Scientist: What makes this surface hard to bind? The target is a TF-B3 domain-containing protein from Crotonoideae, and the patch we want mixes aromatic rings with charges of both signs. A greasy binder leaves the charges unpaired, while a very polar one wastes the rings.

Colleague: So each side chain has to suit its immediate neighbours. Keep in mind that every structure and every ranking here is a computed estimate of interface quality, and no laboratory result stands behind any of it.

Scientist: Here are the sequences, numbered sequentially along each chain. The binder is an antibody Fv, a heavy-chain and a light-chain variable domain.
Target: MSSSTPSDHSSSSLPIFCKSLTIVDVEKKLSVPTKALKHLPSFGDNHHLYIEAMDDRGYFWSFQCSIRRNGHPKPTLSSRTWLPFVRYRNLTVGDTIKLYKEYDHFTGVNYKIQVDIIRKN
Starting design: VH: QVQLVESGGGLVKPGGSLRLSCAASGFTYIPPQMTWIRQAPGQGLEWVSYINPIIGLKYYADSVKGRFTISRDNAKNSLFLQMNSLRVEDTAVYYCARNGRYNSLDVWGQGTTVTVSS VL: DIQMTQSPSSLSASVGDRVTITCRASQSIKKYLNWYQQKPGKAPKLLIYAADKLQSGVPSRFSGSGSGTDFTLTISSLQPEDFATYYCQQGKYPSSITFGQGTRLEIK

This is the structural model for those sequences.
């Protein structure tokens, strides 16, 4: 969380979702809670879109978010774009991620991904 | 530790082509994010192009769109800039740089000089 | 896209002076502002990232401040090696980096 203007963002800066990572999330792909869909850009006729997010270390990531059109629409972040983040952050089962959508009057919509790691030695 | 080395610059006539290379060395567990920056003689720094290291989406400054093509070889940690239909205005030192925190450019190559002149 | 304007475009100062250089963004960039030093014939060197964070290996006489649209680089006591050109850069997205036009710092 940036602290530059905390009074404005606190009341409206709930994460799009918060998730404790499962084994599949760490080894294969991230299952995104379906209720987060309303906060993402529209897929339109496409089966995927890209989410560009800054992590809490200040690095940018581009995640490919895919959705199955038939059956239950379950958004996922693809292994090709998600697993490099898992490796870089040394994420393990039980670690928590949060995705935020921020609105800036001047720059528009921004995404941020925050990691809360269960500390291990 | 991380080192970037550009090559491929030279003298070329307007309308000609050059291919720049940038080799990255040092440790990395993921392909480094890298960017092309240029600087015309006596002028400031200008962003040229970026390629996403994983999904391969390519982005260009308006001044070079349609003429330059960025690419990378992740196995060799190398970045390339194919420059076609060169103009005198493309005369510059071309730098390759690594994107660090907050898209700061925390590692720079030494630059390679491109001169476009008749 | 986001225009970055530096002031002044050049500045003369003496060793020991306190020097202030400003940078203004055409839109809010929060703290996604980075500062560089460039000496003739050399590549730029990162000084400050995220508006106010000192890059490793950079002397503590360099500092940055600001948020939103207005940013400042300060050199608290100018040294002979600090005569160079300084650039600000916004880093909101890797696909749309822009630089200020530069500030040349000269010996008075």
């Amino acid at each position: 969380m940036s602290s530059s203007t905390p009074s404005d963002h606190s009341s409206s800066s709930l994460p799009i979702f918060c998730k404790s990572l499962t084994i599949v999330d760490v080894e294969k792909k991230l299952s995104v809670p379906t209720k987060a869909l309303k906060h993402l850009p529209s897929f339109g006729d496409n089966h995927h879109l890209y989410i560009e997010a800054m992590d809490d270390r200040g690095y940018f990531w581009s995640f490919q978010c895919s959705i199955r059109r038939n059956g239950h629409p379950k958004p996922t972040l693809s292994s090709r774009t998600w697993l490099p983040f898992v490796r870089y952050r040394n994420l393990t089962v039980g670690d928590t991620i949060k995705l935020y959508k921020e609105y800036d009057h001047f720059t528009g919509v921004n995404y941020k991904i925050q990691v809360d790691i269960i500390r291990k030695n | 530790q991380v080192q970037l080395v550009e090559s491929g610059g030279g003298l070329v006539k307007p309308g000609g082509s050059l291919r720049l290379s940038c080799a990255a060395s040092g440790f990395t567990y993921i392909p480094p994010q890298m960017t092309w920056i240029r600087q015309a003689p006596g002028q400031g720094l200008e962003w040229v192009s970026y390629i996403n290291p994983i999904i391969g989406l390519k982005y260009y400054a308006d001044s070079v769109k349609g003429r330059f093509t960025i690419s990378r070889d992740n196995a060799k940690n190398s970045l390339f800039l194919q420059m076609n239909s060169l103009r005198v205005e493309d005369t510059a030192v071309y730098y390759c740089a690594r994107n660090g925190r907050y898209n700061s450019l925390d590692v720079w190559g030494q630059g390679t000089t491109v001169t476009v002149s008749s | 896209d986001i225009q970055m304007t530096q002031s002044p475009s050049s500045l003369s100062a003496s060793v020991g002076d306190r020097v202030t250089i400003t940078c203004r963004a055409s839109q809010s960039i929060k703290k996604y502002l980075n500062w560089y030093q460039q000496k003739p014939g050399k590549a730029p060197k990162l000084l400050i990232y995220a508006a106010d964070k000192l890059q490793s290996g950079v002397p503590s006489r360099f500092s940055g401040s600001g948020s939103g649209t207005d940013f400042t680089l300060t050199i608290s006591s100018l040294q002979p090696e600090d005569f160079a050109t300084y650039y600000c850069q916004q880093g909101k997205y890797p696909s749309s980096i822009t630089f200020g036009q530069g500030t040349r710092l000269e010996i008075k």

Colleague: In the starting model, heavy-chain Ile30 and Ile54 lie against target Trp61 and Pro84, and heavy-chain Ile55 and Leu57 cover target Tyr50. Heavy-chain Arg101, Tyr102 and Asn103 run along the target strands from Arg57 to Phe60. The light chain reaches target Phe106 through Gln27 and target Glu102 through Lys30. This design is the first incumbent.

Scientist: The first round is heavy-chain N52Y/Y59S, both in CDR-H2. What do the old residues do?

Colleague: Very little: Asn52 grazes target Ser62, and Tyr59 grazes target Glu52. Together the substitutions are computed to be unfavorable, so the incumbent stays. The model doesn't place either new side chain reliably, so the contacts don't explain the drop, and the pair can't tell us which change is responsible.

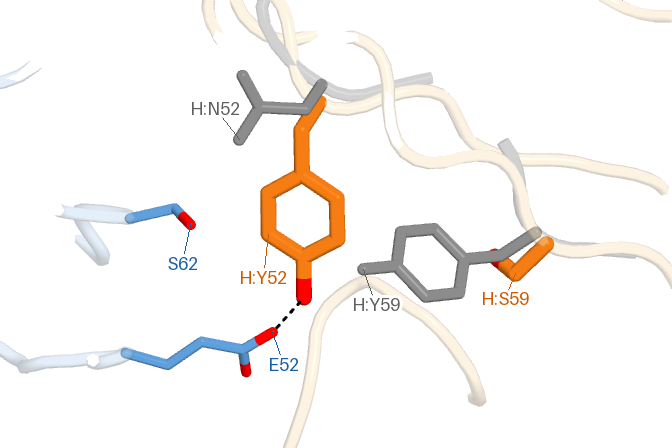
Close-up of heavy-chain N52Y/Y59S near target Glu52 and Ser62, with old side chains in gray, new ones in orange and target residues in blue. Dashes in these pictures mark polar contacts in a single prediction; the text goes by what most predictions agree on, which may be fewer bonds.

Scientist: Next is heavy-chain N103R, in CDR-H3. The old Asn103 rests against target Phe60.

Colleague: The predicted effect is positive, and Arg103 is carried forward in the new incumbent. It keeps the contact with Phe60 and adds a salt bridge to target Glu52. The likely reason is charge: arginine is positive and glutamate negative, whereas asparagine is neutral. Heavy-chain Tyr29 also gains contact with target Tyr88, while light-chain Tyr93 loses a hydrogen bond to target Asn110 and light-chain Pro94 loses Phe60.

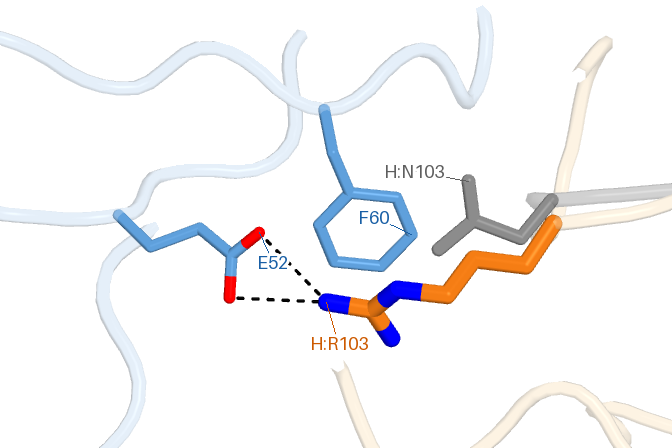
Close-up of heavy-chain N103R with target Glu52 and Phe60.

Scientist: With Phe60 so close, what about an aromatic there? The round is heavy-chain R103W, which replaces the residue that pairs with Glu52 and touches Phe60.

Colleague: This one is predicted to diminish binding, and by a large margin. Arg103 stays. No dependable placement of Trp103 comes out, so its contacts are unknown. A neutral ring can't form a salt bridge with Glu52, which probably accounts for at least part of the loss.

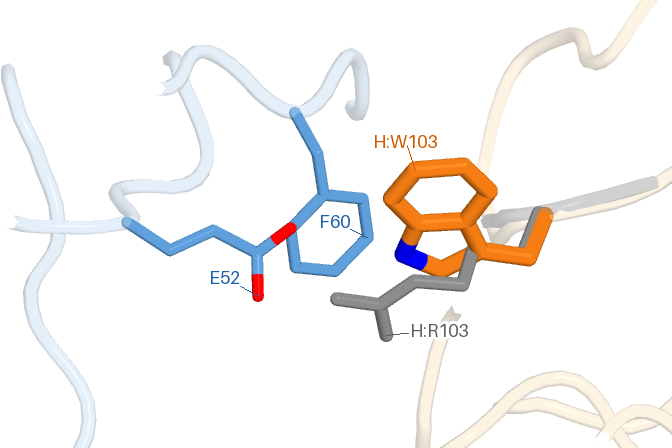
Close-up of heavy-chain R103W, laid onto the earlier design's pose, with target Glu52 and Phe60.

Scientist: One residue earlier in the same loop, the round is heavy-chain Y102N. Tyr102 lies against target Met54 and Gly58, and its backbone hydrogen-bonds to the backbone of Gly58.

Colleague: The substitution is computed to be unfavorable, and the incumbent keeps Tyr102. Asn102 retains the backbone hydrogen bond but loses the side-chain contacts with Met54 and Gly58. A small polar side chain probably covers Met54 less well than a large aromatic one. Light-chain Ser28 picks up contact with target Phe106, evidently without making up the difference.

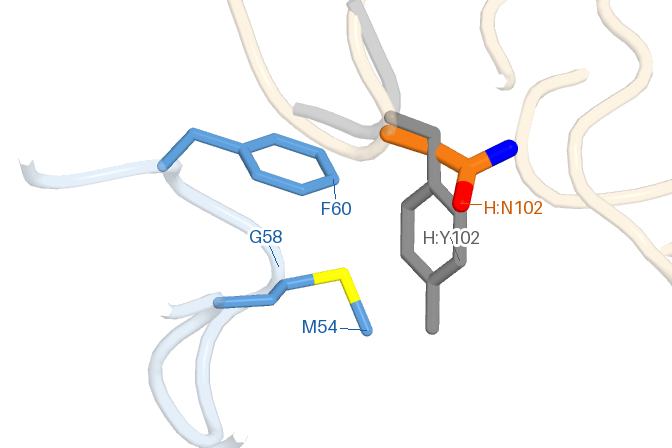
Close-up of heavy-chain Y102N with target Met54, Gly58 and Phe60.

Scientist: Now two loops at once: heavy-chain I55Y/R101H. Ile55 sits on target Tyr50, and Arg101 both touches and hydrogen-bonds to target Tyr59.

Colleague: Together they are predicted to diminish binding heavily, so neither is kept. Neither new residue has a trustworthy position in the model. Both old residues have real contacts to lose, but the round can't divide the blame between them.

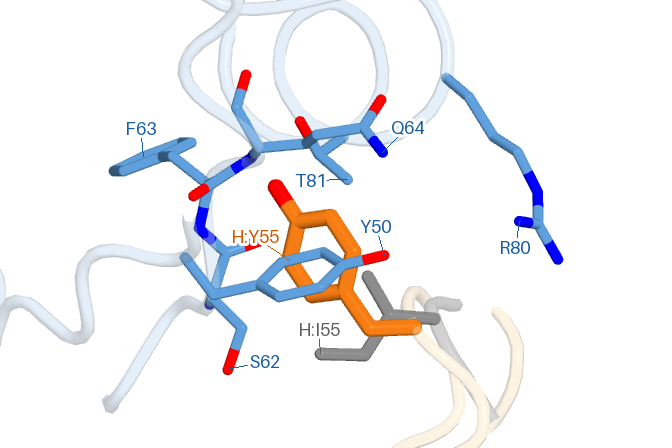
Close-up of heavy-chain I55Y, laid onto the earlier design's pose, with target Tyr50, Ser62, Phe63, Gln64, Arg80 and Thr81.

Scientist: Back to 103, with heavy-chain R103K. Arg103 still has its salt bridge to Glu52 and its contact with Phe60, and lysine would keep the positive charge.

Colleague: Even so, the predicted effect is negative, though less severe than with tryptophan. The incumbent holds. Lys103 still touches Phe60, but its salt bridge to Glu52 is missing from the model. It seems that a positive charge isn't enough by itself; the pairing with Glu52 has to form.

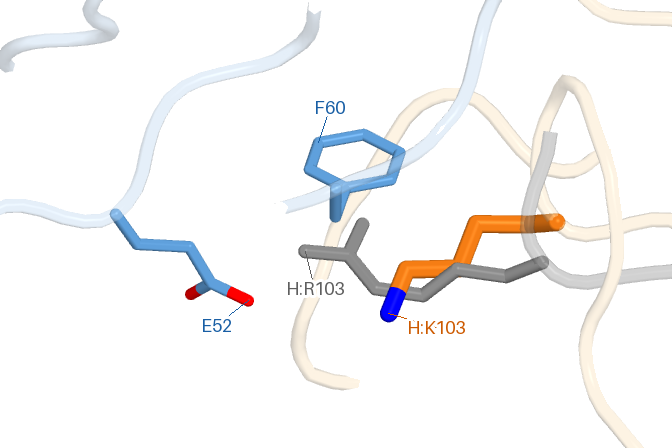
Close-up of heavy-chain R103K with target Glu52 and Phe60.

Scientist: Over to the light chain and CDR-L3, with Y93D. In the incumbent, Tyr93 leans on target Thr107.

Colleague: That substitution is predicted to boost binding, and Asp93 joins Arg103 in the incumbent. Asp93 now sits against target Phe106 instead. On the heavy chain, Pro31 gains Trp61, Ile54 gains Ser62 and Arg101 gains Arg57, while Ile30 gives up Trp61. The model shows no charged partner for Asp93, so the contacts don't really say why an acid helps here.

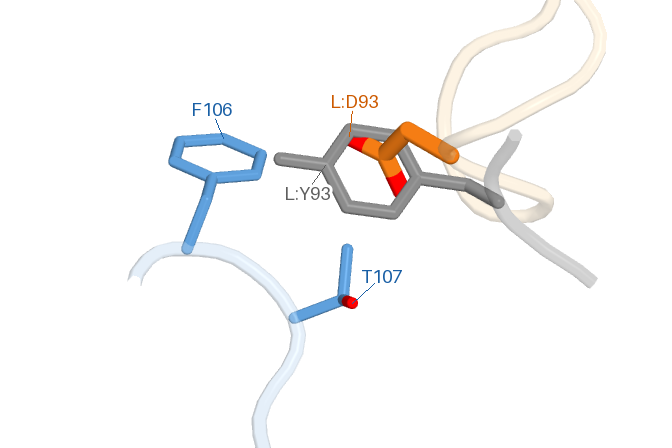
Close-up of light-chain Y93D with target Phe106 and Thr107.

Scientist: With that light chain in place, the next round is heavy-chain R103F. The arginine's contacts are unchanged: Glu52 by salt bridge, Phe60 by packing.

Colleague: Phenylalanine is computed to be strongly unfavorable, and Arg103 remains. The new ring has no reliable position. As with tryptophan, a neutral side chain gives up the charge pairing, and any affinity for Phe60 evidently doesn't compensate in the prediction.

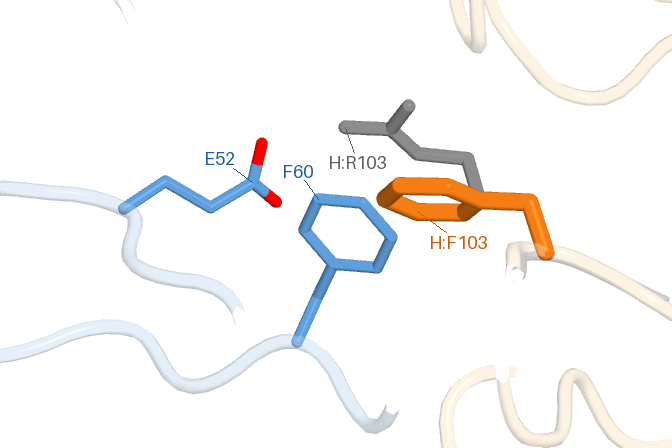
Close-up of heavy-chain R103F, laid onto the earlier design's pose, with target Glu52 and Phe60.

Scientist: Another pair: heavy-chain N52G/G100M. Asn52 now hydrogen-bonds to target Ser62, and Gly100 has only slight contact with target Gly58 and Tyr59.

Colleague: The predicted effect is strongly negative, and both old residues stay. Glycine has no side chain with which to replace asparagine's hydrogen bond, and methionine puts bulk where there was none. Either could hurt, but the model settles on no clear arrangement and the round doesn't separate them.

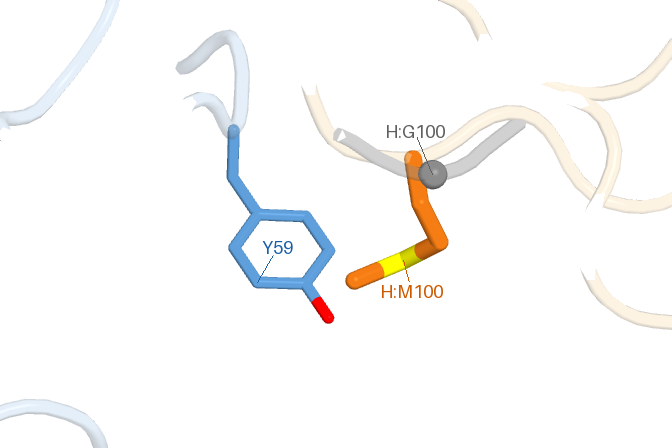
Close-up of heavy-chain G100M, laid onto the earlier design's pose, with target Tyr59.

Scientist: Heavy-chain R103H, then. Histidine is a ring that can sometimes carry a positive charge, and it would replace the arginine that bridges to Glu52 and rests on Phe60.

Colleague: It is predicted to diminish binding by a wide margin, so the incumbent is unchanged. His103 can't be placed with confidence. Histidine is mostly neutral near neutral pH, so it is probably a weak substitute for arginine opposite Glu52.

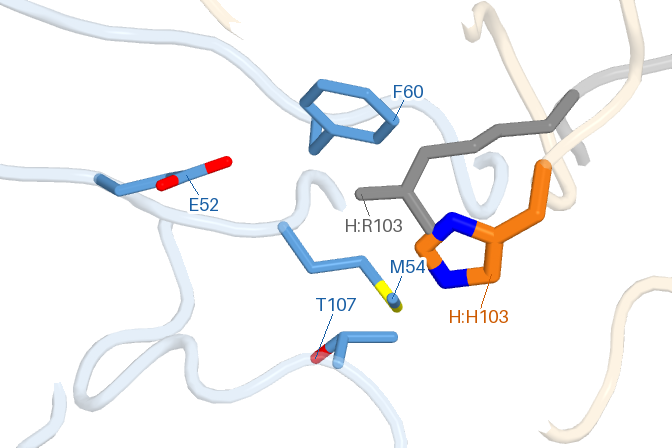
Close-up of heavy-chain R103H with target Glu52, Met54, Phe60 and Thr107.

Scientist: Heavy-chain R103N puts the original asparagine back, now alongside light-chain Asp93. It, too, replaces the contacts with Glu52 and Phe60.

Colleague: Going back is computed to be highly unfavorable, and Arg103 is retained. The position of Asn103 is uncertain in this model. Asparagine has no charge to offer Glu52, which fits the gain seen when arginine first came in.

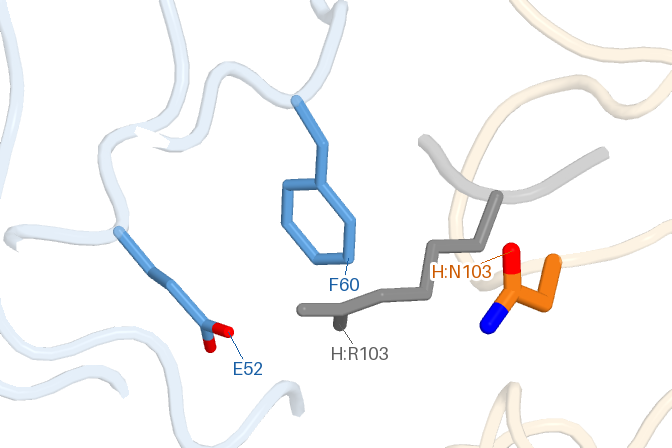
Close-up of heavy-chain R103N with target Glu52 and Phe60.

Scientist: And heavy-chain R103Y, a ring with a polar hydroxyl, in place of the same salt bridge and the same contact with Phe60?

Colleague: Again the predicted effect is negative, and large. The incumbent stands. Tyr103 has no settled position, and its hydroxyl, though polar, is uncharged, so the salt bridge to Glu52 is probably what is missed.

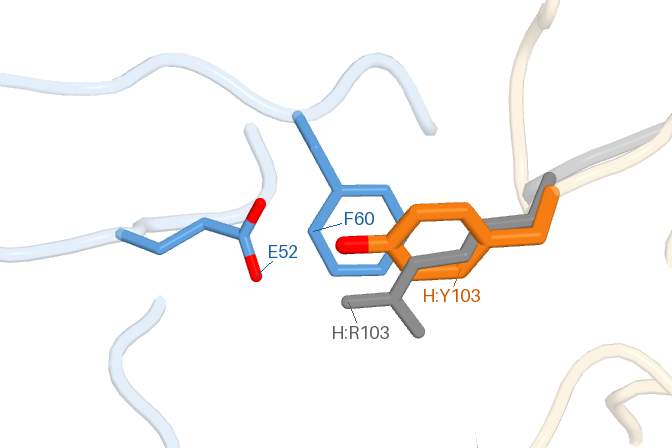
Close-up of heavy-chain R103Y, laid onto the earlier design's pose, with target Glu52 and Phe60.

Scientist: Next is a light-chain pair, Q27L/P94R. Gln27, in CDR-L1, touches target Phe106; Pro94, in CDR-L3, has no steady contact with the target.

Colleague: Together they are predicted to boost binding, and both enter the incumbent. Leu27 keeps the contact with Phe106, Arg94 forms a salt bridge with Glu52, and light-chain Lys92 gains contact with Thr107. A greasy side chain suits Phe106 and a positive one suits Glu52, so both changes are plausible contributors, but their shares are unknown.

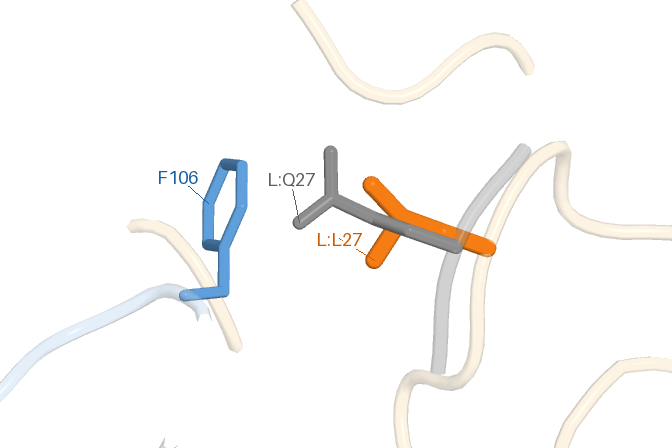
Close-up of light-chain Q27L with target Phe106.

Scientist: Light-chain L27Y follows, trading the leucine on Phe106 for an aromatic with a hydroxyl.

Colleague: It is computed to be neutral, about level with the incumbent, so Leu27 stays. Tyr27 keeps Phe106 and adds hydrogen bonds to target Asp104 and to the backbone of Phe106. Meanwhile light-chain Lys30 moves its salt bridge from Asp104 to Glu102. The new polar contacts may simply be offset by that rearrangement.

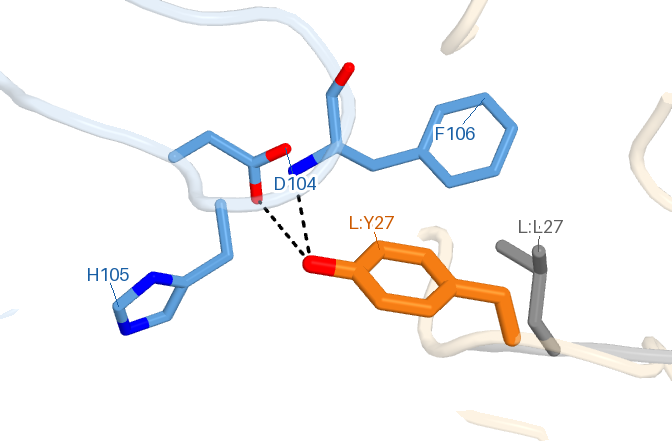
Close-up of light-chain L27Y with target Asp104, His105 and Phe106.

Scientist: Then heavy-chain G100K, on its own. Gly100 still only brushes target Gly58 and Tyr59.

Colleague: The substitution is predicted to diminish binding severely, and Gly100 stays. Lys100 has no dependable placement, so the cause can't be read from contacts. Size is a fair guess: glycine has no side chain, and a long one may not fit there.

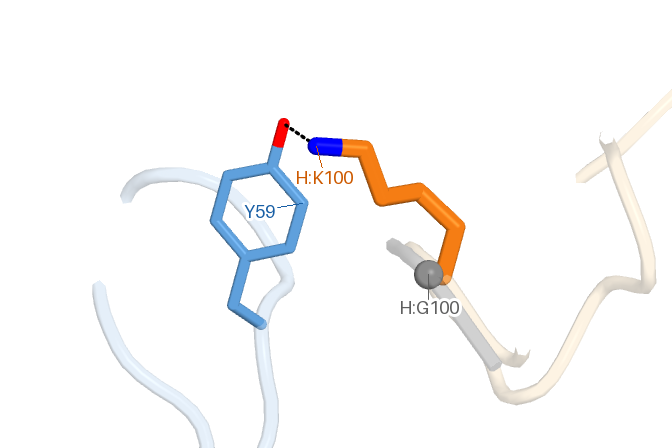
Close-up of heavy-chain G100K with target Tyr59.

Scientist: Which design is the overall best, then?

Colleague: The incumbent after the light-chain pair: the start plus heavy-chain N103R and light-chain Y93D/Q27L/P94R. It is predicted to be far better than the starting design.
Final design: VH: QVQLVESGGGLVKPGGSLRLSCAASGFTYIPPQMTWIRQAPGQGLEWVSYINPIIGLKYYADSVKGRFTISRDNAKNSLFLQMNSLRVEDTAVYYCARNGRYRSLDVWGQGTTVTVSS VL: DIQMTQSPSSLSASVGDRVTITCRASLSIKKYLNWYQQKPGKAPKLLIYAADKLQSGVPSRFSGSGSGTDFTLTISSLQPEDFATYYCQQGKDRSSITFGQGTRLEIK

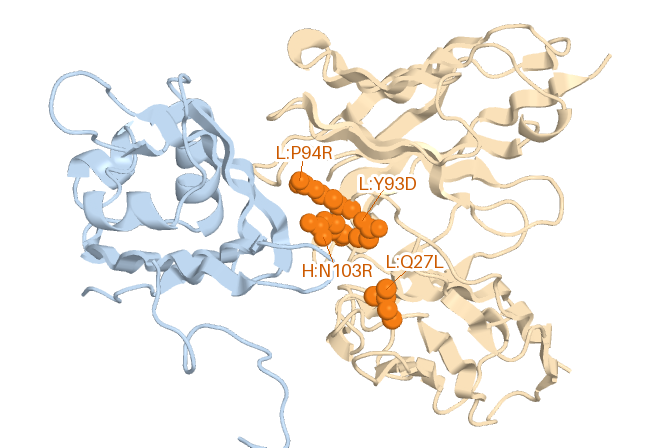
The whole final complex, with the target in pale blue, the binder in pale orange and the side chains that differ from the start as orange spheres.

Scientist: What does this target want from a binder?

Colleague: Above all, the predictions favor a positive charge that actually pairs with target Glu52. Heavy-chain Arg103 does this while resting on Phe60. Lysine there ranks lower, and asparagine, histidine, phenylalanine, tyrosine and tryptophan rank far lower. Light-chain Arg94 reaches Glu52 too, though its benefit was only seen together with Q27L.

Scientist: And the rest of the surface?

Colleague: Keep a large aromatic at heavy-chain 102, against Met54 and Gly58, and glycine at heavy-chain 100, where lysine alone is strongly disfavored. Against Phe106, light-chain 27 accepts leucine or tyrosine about equally, and light-chain 93 favors aspartate over tyrosine for reasons the contacts leave open. Be cautious at heavy-chain 52, 55, 59 and 101: every change there came in a losing pair, so keeping the original residues is the safer reading, not a proven rule. What to avoid is trading the Glu52 pairing for more greasy surface, or adding bulk at Gly100.